The target was a bacterial DUF2442 domain-containing protein, possibly represented here by a single domain. Its binding site comprised a short strand carrying acidic side chains, together with neighbouring helices and loops that presented hydrophobic and polar groups.

Target sequence: MLSINSAKYADKYNLQLTFNNGREGMVNLEDIVLKDKRKIFLKLKDISNFKNFKVDHSTVVWFNELDLAPEYLFYLAFKEDKNLQGQFKKWGYIA

The starting design was a 77-residue minibinder: MSEVERVERYLEELLRELLEELERSGFDDEVFLRLHKRFLKELKKLVKANPEFKEVVDKIRSMFALPIPPNPERYFQ

Here is the predicted structure of the unmutated complex.
Amino acid sequence: MLSINSAKYADKYNLQLTFNNGREGMVNLEDIVLKDKRKIFLKLKDISNFKNFKVDHSTVVWFNELDLAPEYLFYLAFKEDKNLQGQFKKWGYIA
Amino acid sequence: MSEVERVERYLEELLRELLEELERSGFDDEVFLRLHKRFLKELKKLVKANPEFKEVVDKIRSMFALPIPPNPERYFQ
């Protein structure tokens, strides 16, 4: 099962992540924070709230209740990796 | 059957029911928020009752995280 080992705030809405498969990557969460209209994301527009995350329950979590899917974070970090396109298709992130 | 295995089966069935309700709504945001909150309350209750459930609870929790993958087969492997 894919999981997040560690996360570090980088800048703006970017996190540096380490996954349990040994890969590291930068994820840009700007689209989900600024363009997603769901009420649960509204508080994250405030950068102090965005920075107040933790790695818990094998993923990145805010407010003990906003969990991001490890597969989604992995997709964002490595979406241009040619060797992973089959996996992203299997997960349904691409056609 | 162990107590952890019984809890895992219970949570898998609960997760299946919640995902089916979410699918029937067309993955509606308000339905997701309501179901996810209810799910987290149940998970928190289980870990509080017996901390040995934390590993299985964390596994099941990761299956109902945002954004929901378009292909739900991940949840039933």
């Amino acid at each position: 099962m894919l999981s997040i080992n560690s996360a570090k705030y980088a800048d703006k809405y970017n996190l540096q992540l380490t996954f349990n498969n040994g890969r590291e990557g930068m994820v840009n969460l700007e689209d989900i924070v600024l363009k997603d209209k769901r009420k649960i994301f509204l508080k994250l527009k405030d950068i102090s709230n965005f920075k107040n995350f933790k790695v818990d329950h094998s993923t990145v979590v805010w407010f003990n209740e906003l969990d991001l899917a490890p597969e989604y974070l992995f997709y964002l970090a490595f979406k241009e990796d040619k060797n992973l396109q089959g996996q992203f298709k299997k997960w349904g992130y691409i056609a | 059957m162990s107590e952890v295995e019984r809890v895992e089966r219970y949570l898998e069935e609960l997760l299946r029911e919640l995902l089916e309700e979410l699918e029937r709504s067309g993955f509606d945001d308000e339905v997701f928020l309501r179901l996810h909150k209810r799910f987290l309350k149940e998970l928190k209750k289980l870990v509080k009752a017996n901390p040995e459930f934390k590993e299985v609870v964390d596994k099941i929790r990761s299956m109902f995280a945002l954004p929901i993958p378009p292909n739900p087969e991940r949840y039933f492997q």

The binder's second helix lay against target R38, K39, I40 and E65, its third helix reached target M1, H57, N64 and D67, and the following loop ran along target D67 to A69. All structures and shifts in binding described here were computed, and none was observed experimentally. Each variant was made from the running best, initially the starting design, and every change refers to a binder residue.

The first variant, R61->H in the third helix, was predicted to bind worse. The arginine had formed a salt bridge with target D67 and hydrogen bonds to target H57 and the backbone of target N64. A shorter, mostly neutral histidine may have been unable to span these partners in this design, although no reliable bound structure emerged.

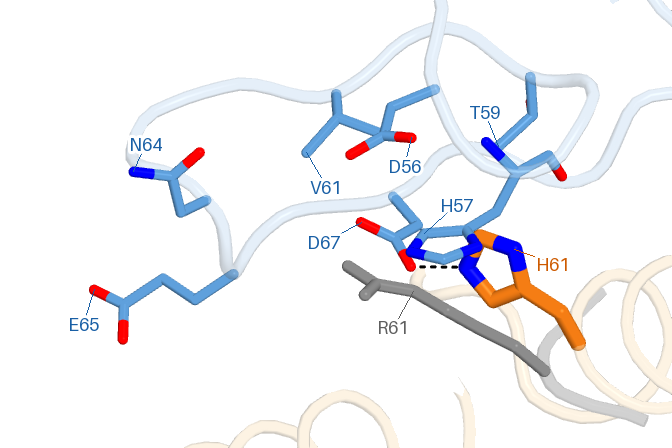
The R61->H change near target H57, N64 and D67, with the old side chain in gray, the new one in orange and target residues in blue. Each close-up shows one of several predicted models, with close polar atoms joined by dashes; the text counts only contacts that most of the models share.

Combining K37->R, K59->E and R61->H was computed to be unfavorable. Binder K37 had only grazed target E65, while binder K59 had rested against target M1. The variant could not be placed with confidence, and the charge reversal at position 59 could not be separated from the loss of the arginine at 61.

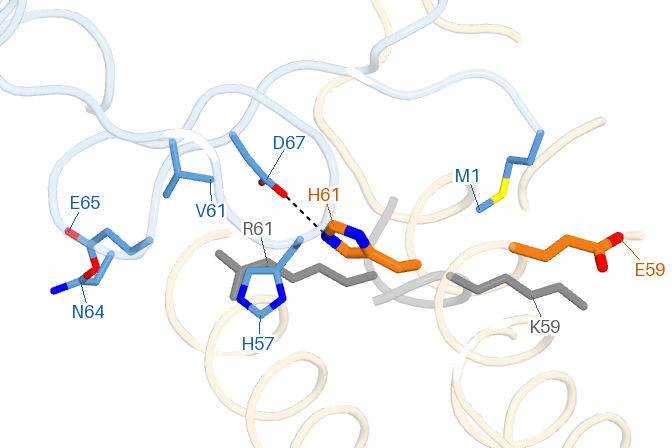
R61->H and K59->E, shown with target M1, H57 and D67.

With F32->Y, H36->K and A65->S, the design was predicted to bind better and became the running best. Binder Y32 packed against target I40, where phenylalanine had made no lasting contact. Position 36 exchanged a hydrogen bond to the backbone of target E65 for a salt bridge with target D67, and binder S65 added target L68 to the loop's packing. A long, positive lysine plausibly suited the acidic strand, but the gain belonged to the three changes together.

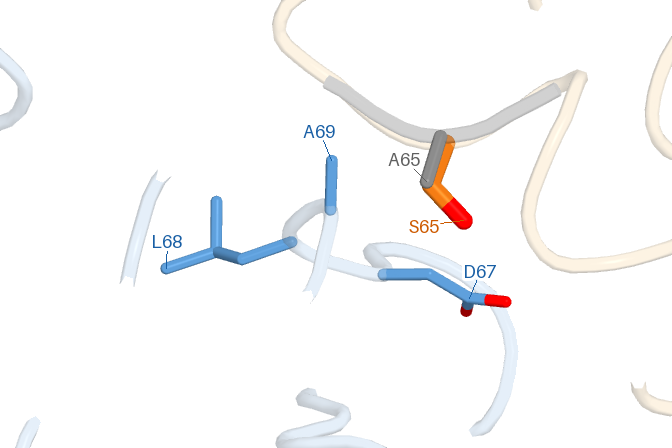
A65->S beside target D67, L68 and A69.

The variant carrying Y32->F, R61->S and L66->F was far less likely to bind, by the model. It removed the tyrosine that lay on target I40 and the arginine paired with target D67. It also enlarged binder L66, which had nestled against target I40 and F41 while its backbone hydrogen-bonded to that of target D67 and A69. A rigid ring might have disturbed this pairing, but the variant's placement was uncertain.

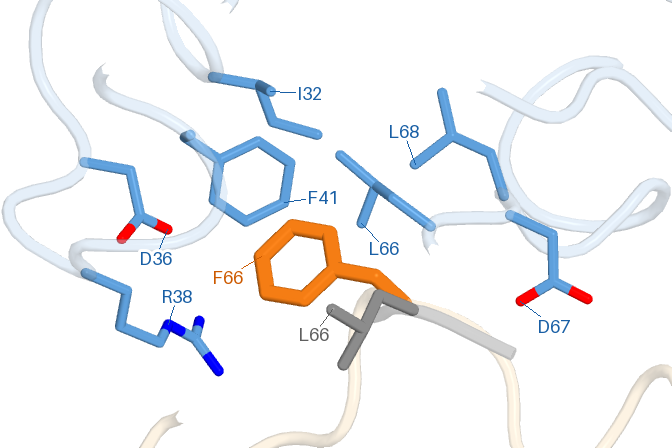
L66->F among target R38, F41, L66 and L68.

On its own, P69->K left predicted binding about the same and was not retained. The loop proline had brushed target Y93, and the lysine found no stable partner. Binder S65 gained a hydrogen bond to target D67, whereas binder R61 and R74 lost theirs to target H57 and the K90 backbone, and binder P70 left target G92. These shifts may have roughly cancelled.

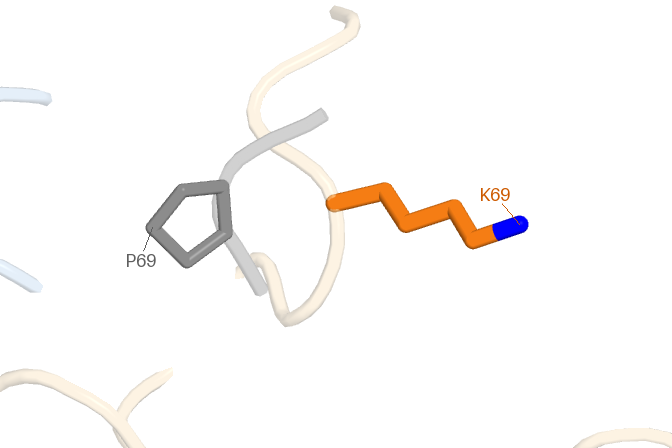
P69->K, with the old binder laid onto the new pose.

Together, D58->S, K59->Q and L66->I gave a design predicted to bind more weakly. Binder D58 had hydrogen-bonded to target H57, and binder K59 had lain against target M1. Serine offers less reach than aspartate, and isoleucine branches close to the backbone, which at position 66 was paired with the target. Either might have mattered, but there was no dependable complex to inspect.

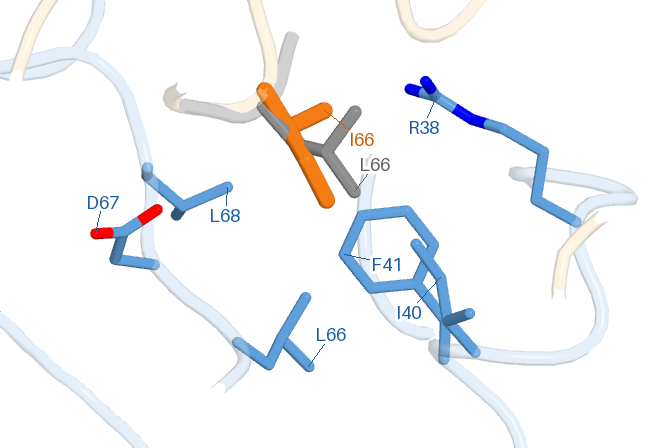
L66->I with target I40, F41 and D67.

The single change K37->Y, in the second helix, was computed to be unfavorable. The lysine had made only marginal contact with target E65, and the variant had no well-defined binding mode, so contacts explained little. A positive charge near this glutamate may have helped even without a salt bridge.

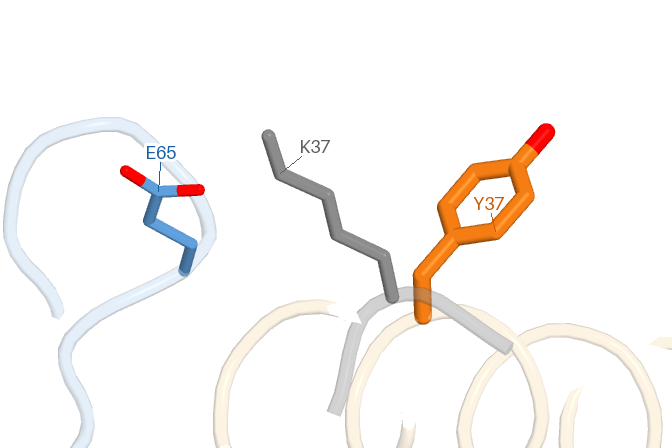
K37->Y next to target E65.

A variant with R61->P, P69->L and N71->A was predicted to bind far worse. Binder P69 and N71 had contributed little direct contact, whereas binder R61 had engaged target H57 and D67. Proline cannot replace those polar interactions and tends to disrupt helices, making it the likeliest cause, though it was not tested alone and no trustworthy structure resulted.

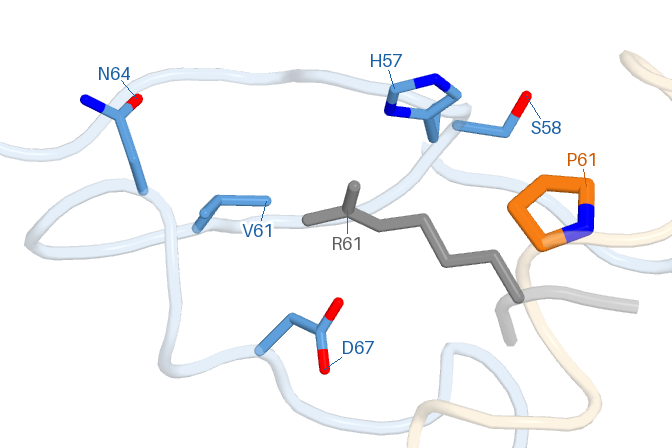
R61->P near target H57, N64 and D67.

When K37->R, R61->H and P69->K were combined, the design was predicted to bind far more tightly and became the running best. Binder R37 formed a salt bridge with target E65. Binder H61 stayed against target H57 and replaced the salt bridge to target D67 with a hydrogen bond, while binder K69 bonded to the backbone of target W91 and lay along target Y93. Elsewhere, binder D29 gained a salt bridge with target R38, and binder D58 and S65 gained hydrogen bonds to target S58 and D67, respectively. Binder P70 and R74 lost contacts with target K90 to G92.

Each of these changes had appeared earlier without benefit, so their value seemed to depend on context. One possibility was that binder K36, absent from the first two variants, now balanced the charge of target D67 and made an arginine at 61 dispensable.

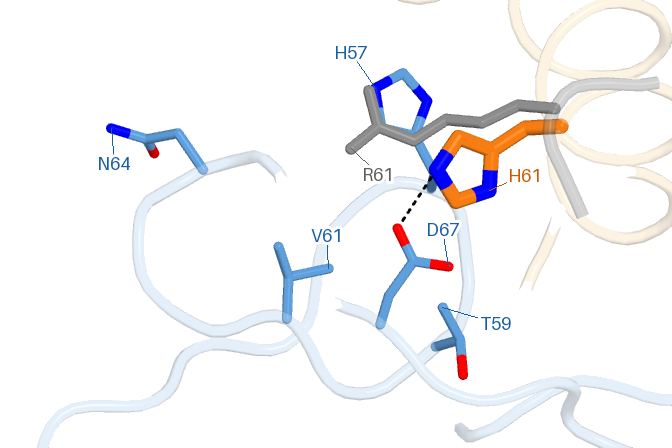
R61->H surrounded by target H57, T59 and D67.

Introduced alone, K59->E was computed to be strongly unfavorable. The glutamate still touched target M1, but binder D29 lost its salt bridge with target R38, and binder K69 came away from target Y93. Local packing did not account for this. Reversing a charge may have weakened attraction to the acidic part of the site and shifted the binder as a whole.

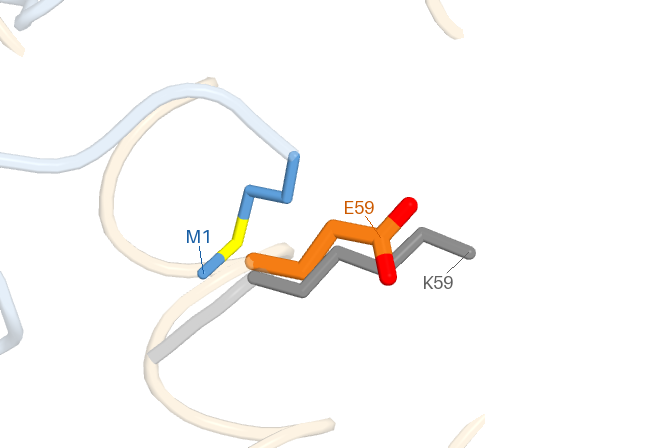
K59->E beside target M1.

The changes Y32->H, L33->V and D58->E made the design much less likely to bind, by the model. Binder Y32 and L33 had both covered target I40, and smaller or more polar replacements would probably cover it less well. Lengthening binder D58 could also have misaligned its hydrogen bonds to target H57 and S58. With the variant's position unresolved, these remained inferences.

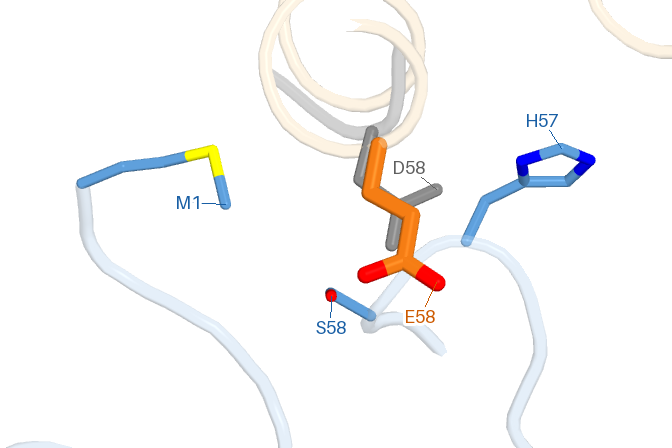
D58->E near target M1, H57 and S58, with the variant laid onto the earlier design's pose.

The loop variant S65->W was predicted to bind far more weakly. The serine had hydrogen-bonded to target D67 while fitting closely against target L68 and A69. No convincing complex was obtained, but since alanine had also been accommodated here, the bulk of tryptophan probably kept the loop from approaching the strand.

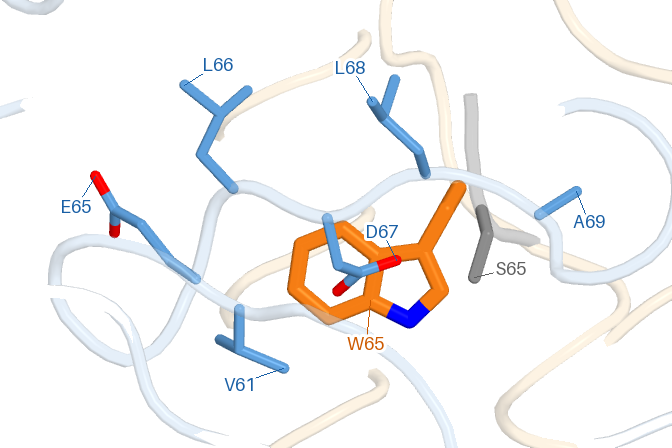
S65->W by target D67, L68 and A69, with the variant superimposed on the earlier design's pose.

The combination of K36->R, R37->L and L66->M was computed to be highly unfavorable. Leucine at 37 could not maintain the salt bridge with target E65. Arginine at 36 kept the charge facing target D67 but altered its geometry, and methionine put a more flexible chain where leucine had met target F41. The modelled arrangement was too uncertain to distinguish these effects.

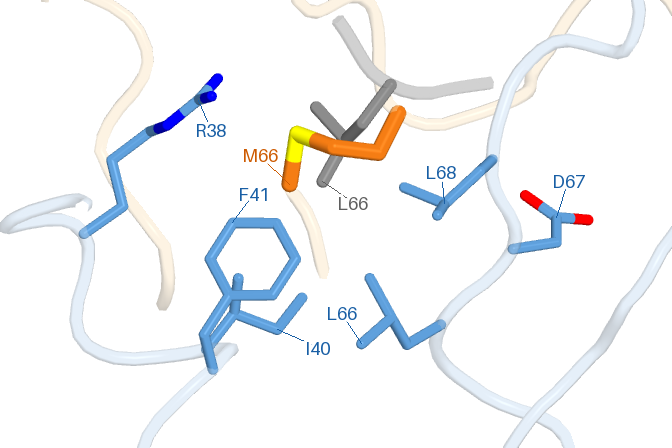
L66->M with target I40, F41 and L68.

With K44->E, K59->E and L66->Y, the binder was predicted to bind much worse. Binder K44 had no persistent target partner, but the change at 59 had already been costly alone and might have sufficed. Tyrosine at 66 additionally brought bulk and a hydroxyl to the hydrophobic contact with target F41, though how it would sit could not be established.

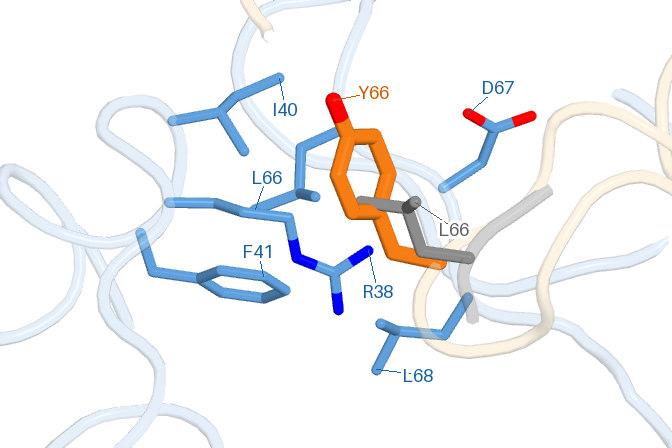
L66->Y among target R38, I40 and F41.

By the model, a variant bearing L40->H, K59->W and K69->Y was far less likely to bind. Rings replaced the side chains that had met target E65, M1 and Y93, respectively, and no clear binding mode remained. Losing the lysine that bonded to the backbone of target W91 was one plausible contribution, and crowding was another.

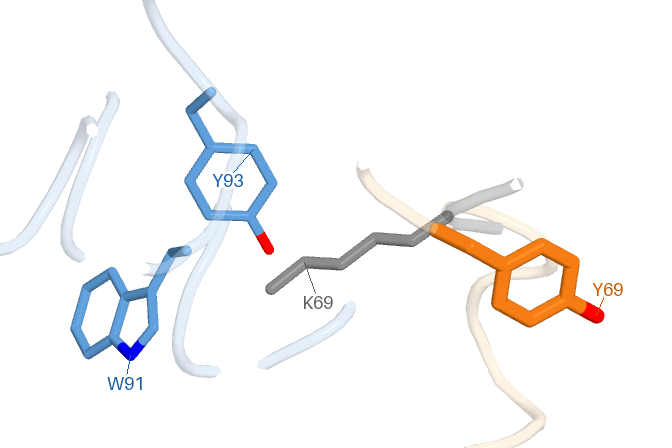
K69->Y near target W91 and Y93, with the variant laid onto the earlier design's pose.

The set R37->K, H61->R and Y75->F was predicted to bind far more weakly. Binder K37 and R61 formed salt bridges with target E65 and D67, and binder F75 made glancing contact with target W91. However, binder K59 left target M1, and binder K69 lost its hydrogen bond to the backbone of target W91. This echoed the lone P69->K variant and suggested that R37, H61 or both helped to position the binder's loop.

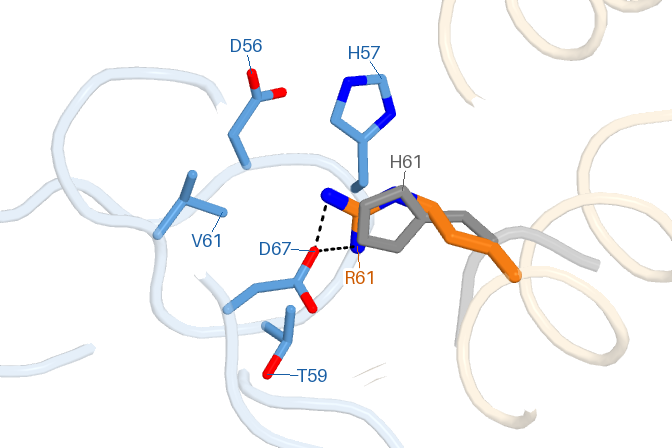
H61->R with target H57, T59 and D67.

Making H61->F, S65->E and P67->A together was computed to be very unfavorable. Binder H61 and S65 had both hydrogen-bonded to target D67. Phenylalanine cannot do so, and glutamate would be expected to repel the aspartate. Alanine also removed the proline ring that had rested on target Y72. No reliable structure showed which loss mattered most.

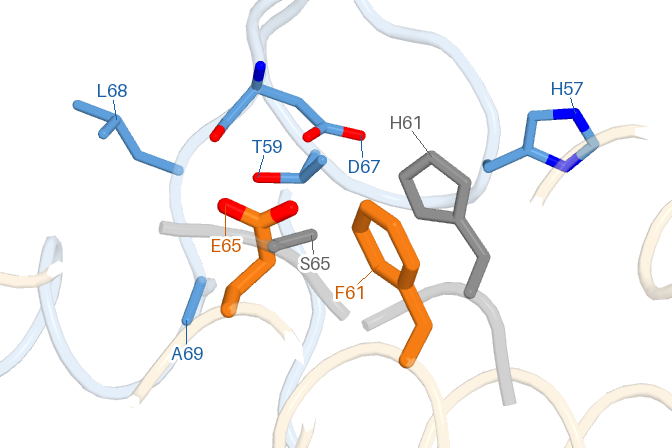
S65->E and H61->F around target H57, D67 and A69.

The second-helix variant V47->L was predicted to bind better and became the running best. Valine had made no consistent target contact, whereas leucine just reached target H57, and binder D58 gained packing against target S58. So light a touch explained the gain only partly; the longer hydrophobic side chain may also have settled the binder's helices against each other.

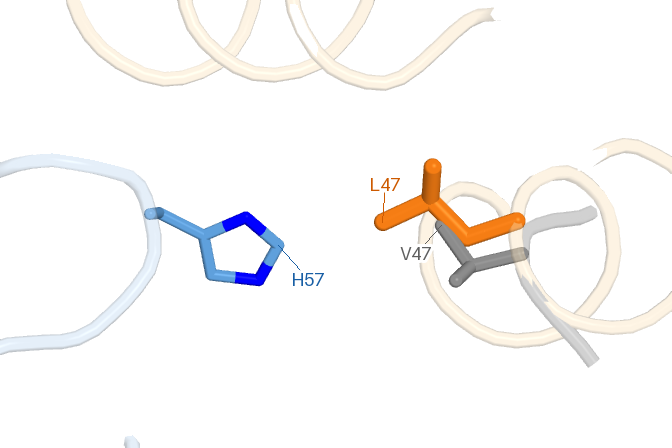
V47->L near target H57.

At the same position, L47->H was predicted to bind far worse. Histidine lost the slight contact with target H57, but valine had lacked it too. A polar ring in a position suited to aliphatic packing seemed the more likely cause.

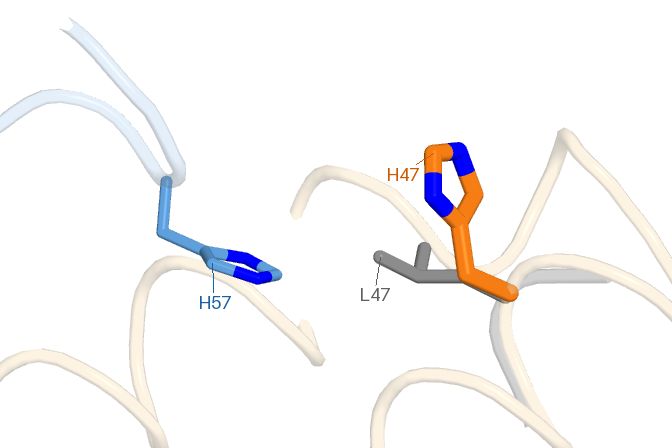
L47->H near target H57.

The best design overall was therefore the V47->L variant, which also carried F32->Y, H36->K, K37->R, R61->H, A65->S and P69->K. It was predicted to bind far better than the starting design, and its interface was modelled with confidence.

Final sequence: MSEVERVERYLEELLRELLEELERSGFDDEVYLRLKRRFLKELKKLLKANPEFKEVVDKIHSMFSLPIKPNPERYFQ

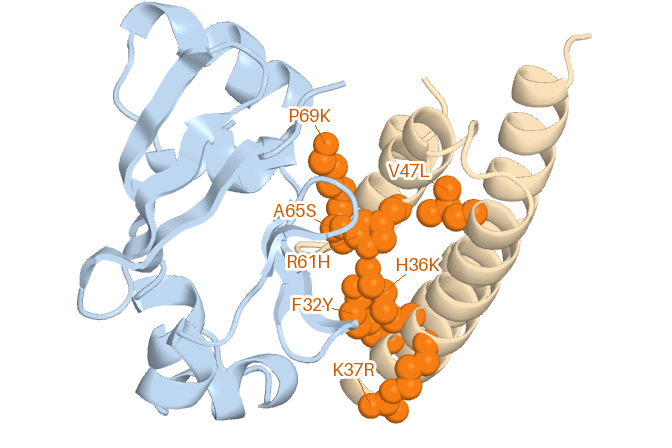
The whole final complex, with the target in pale blue, the binder in pale orange and side chains that differ from the start as orange spheres.

Taken together, the predictions favored a binder organized around the target's acidic strand. Positive side chains at binder positions 36 and 37 paired with target D67 and E65, while binder H61 and a small serine at 65 hydrogen-bonded to target D67. Binder L66 paired its backbone with target D67 and A69 and covered target I40 and F41, with binder Y32 and L33 also enclosing that isoleucine and binder P67 resting on target Y72. Around this centre, the preferred design had aspartates at 29 and 58 for target R38 and for target H57 and S58, lysines at 59 and 69 for target M1 and for target W91 and Y93, and a leucine at 47. Binder R37, H61 and K69 were favored as a set.

The clearest features to avoid, by the model, were a negative charge at binder position 59, a bulky residue at 65, tyrosine at 37 and histidine at 47. Every replacement of binder L66 also accompanied weaker predicted binding, although none was tested alone.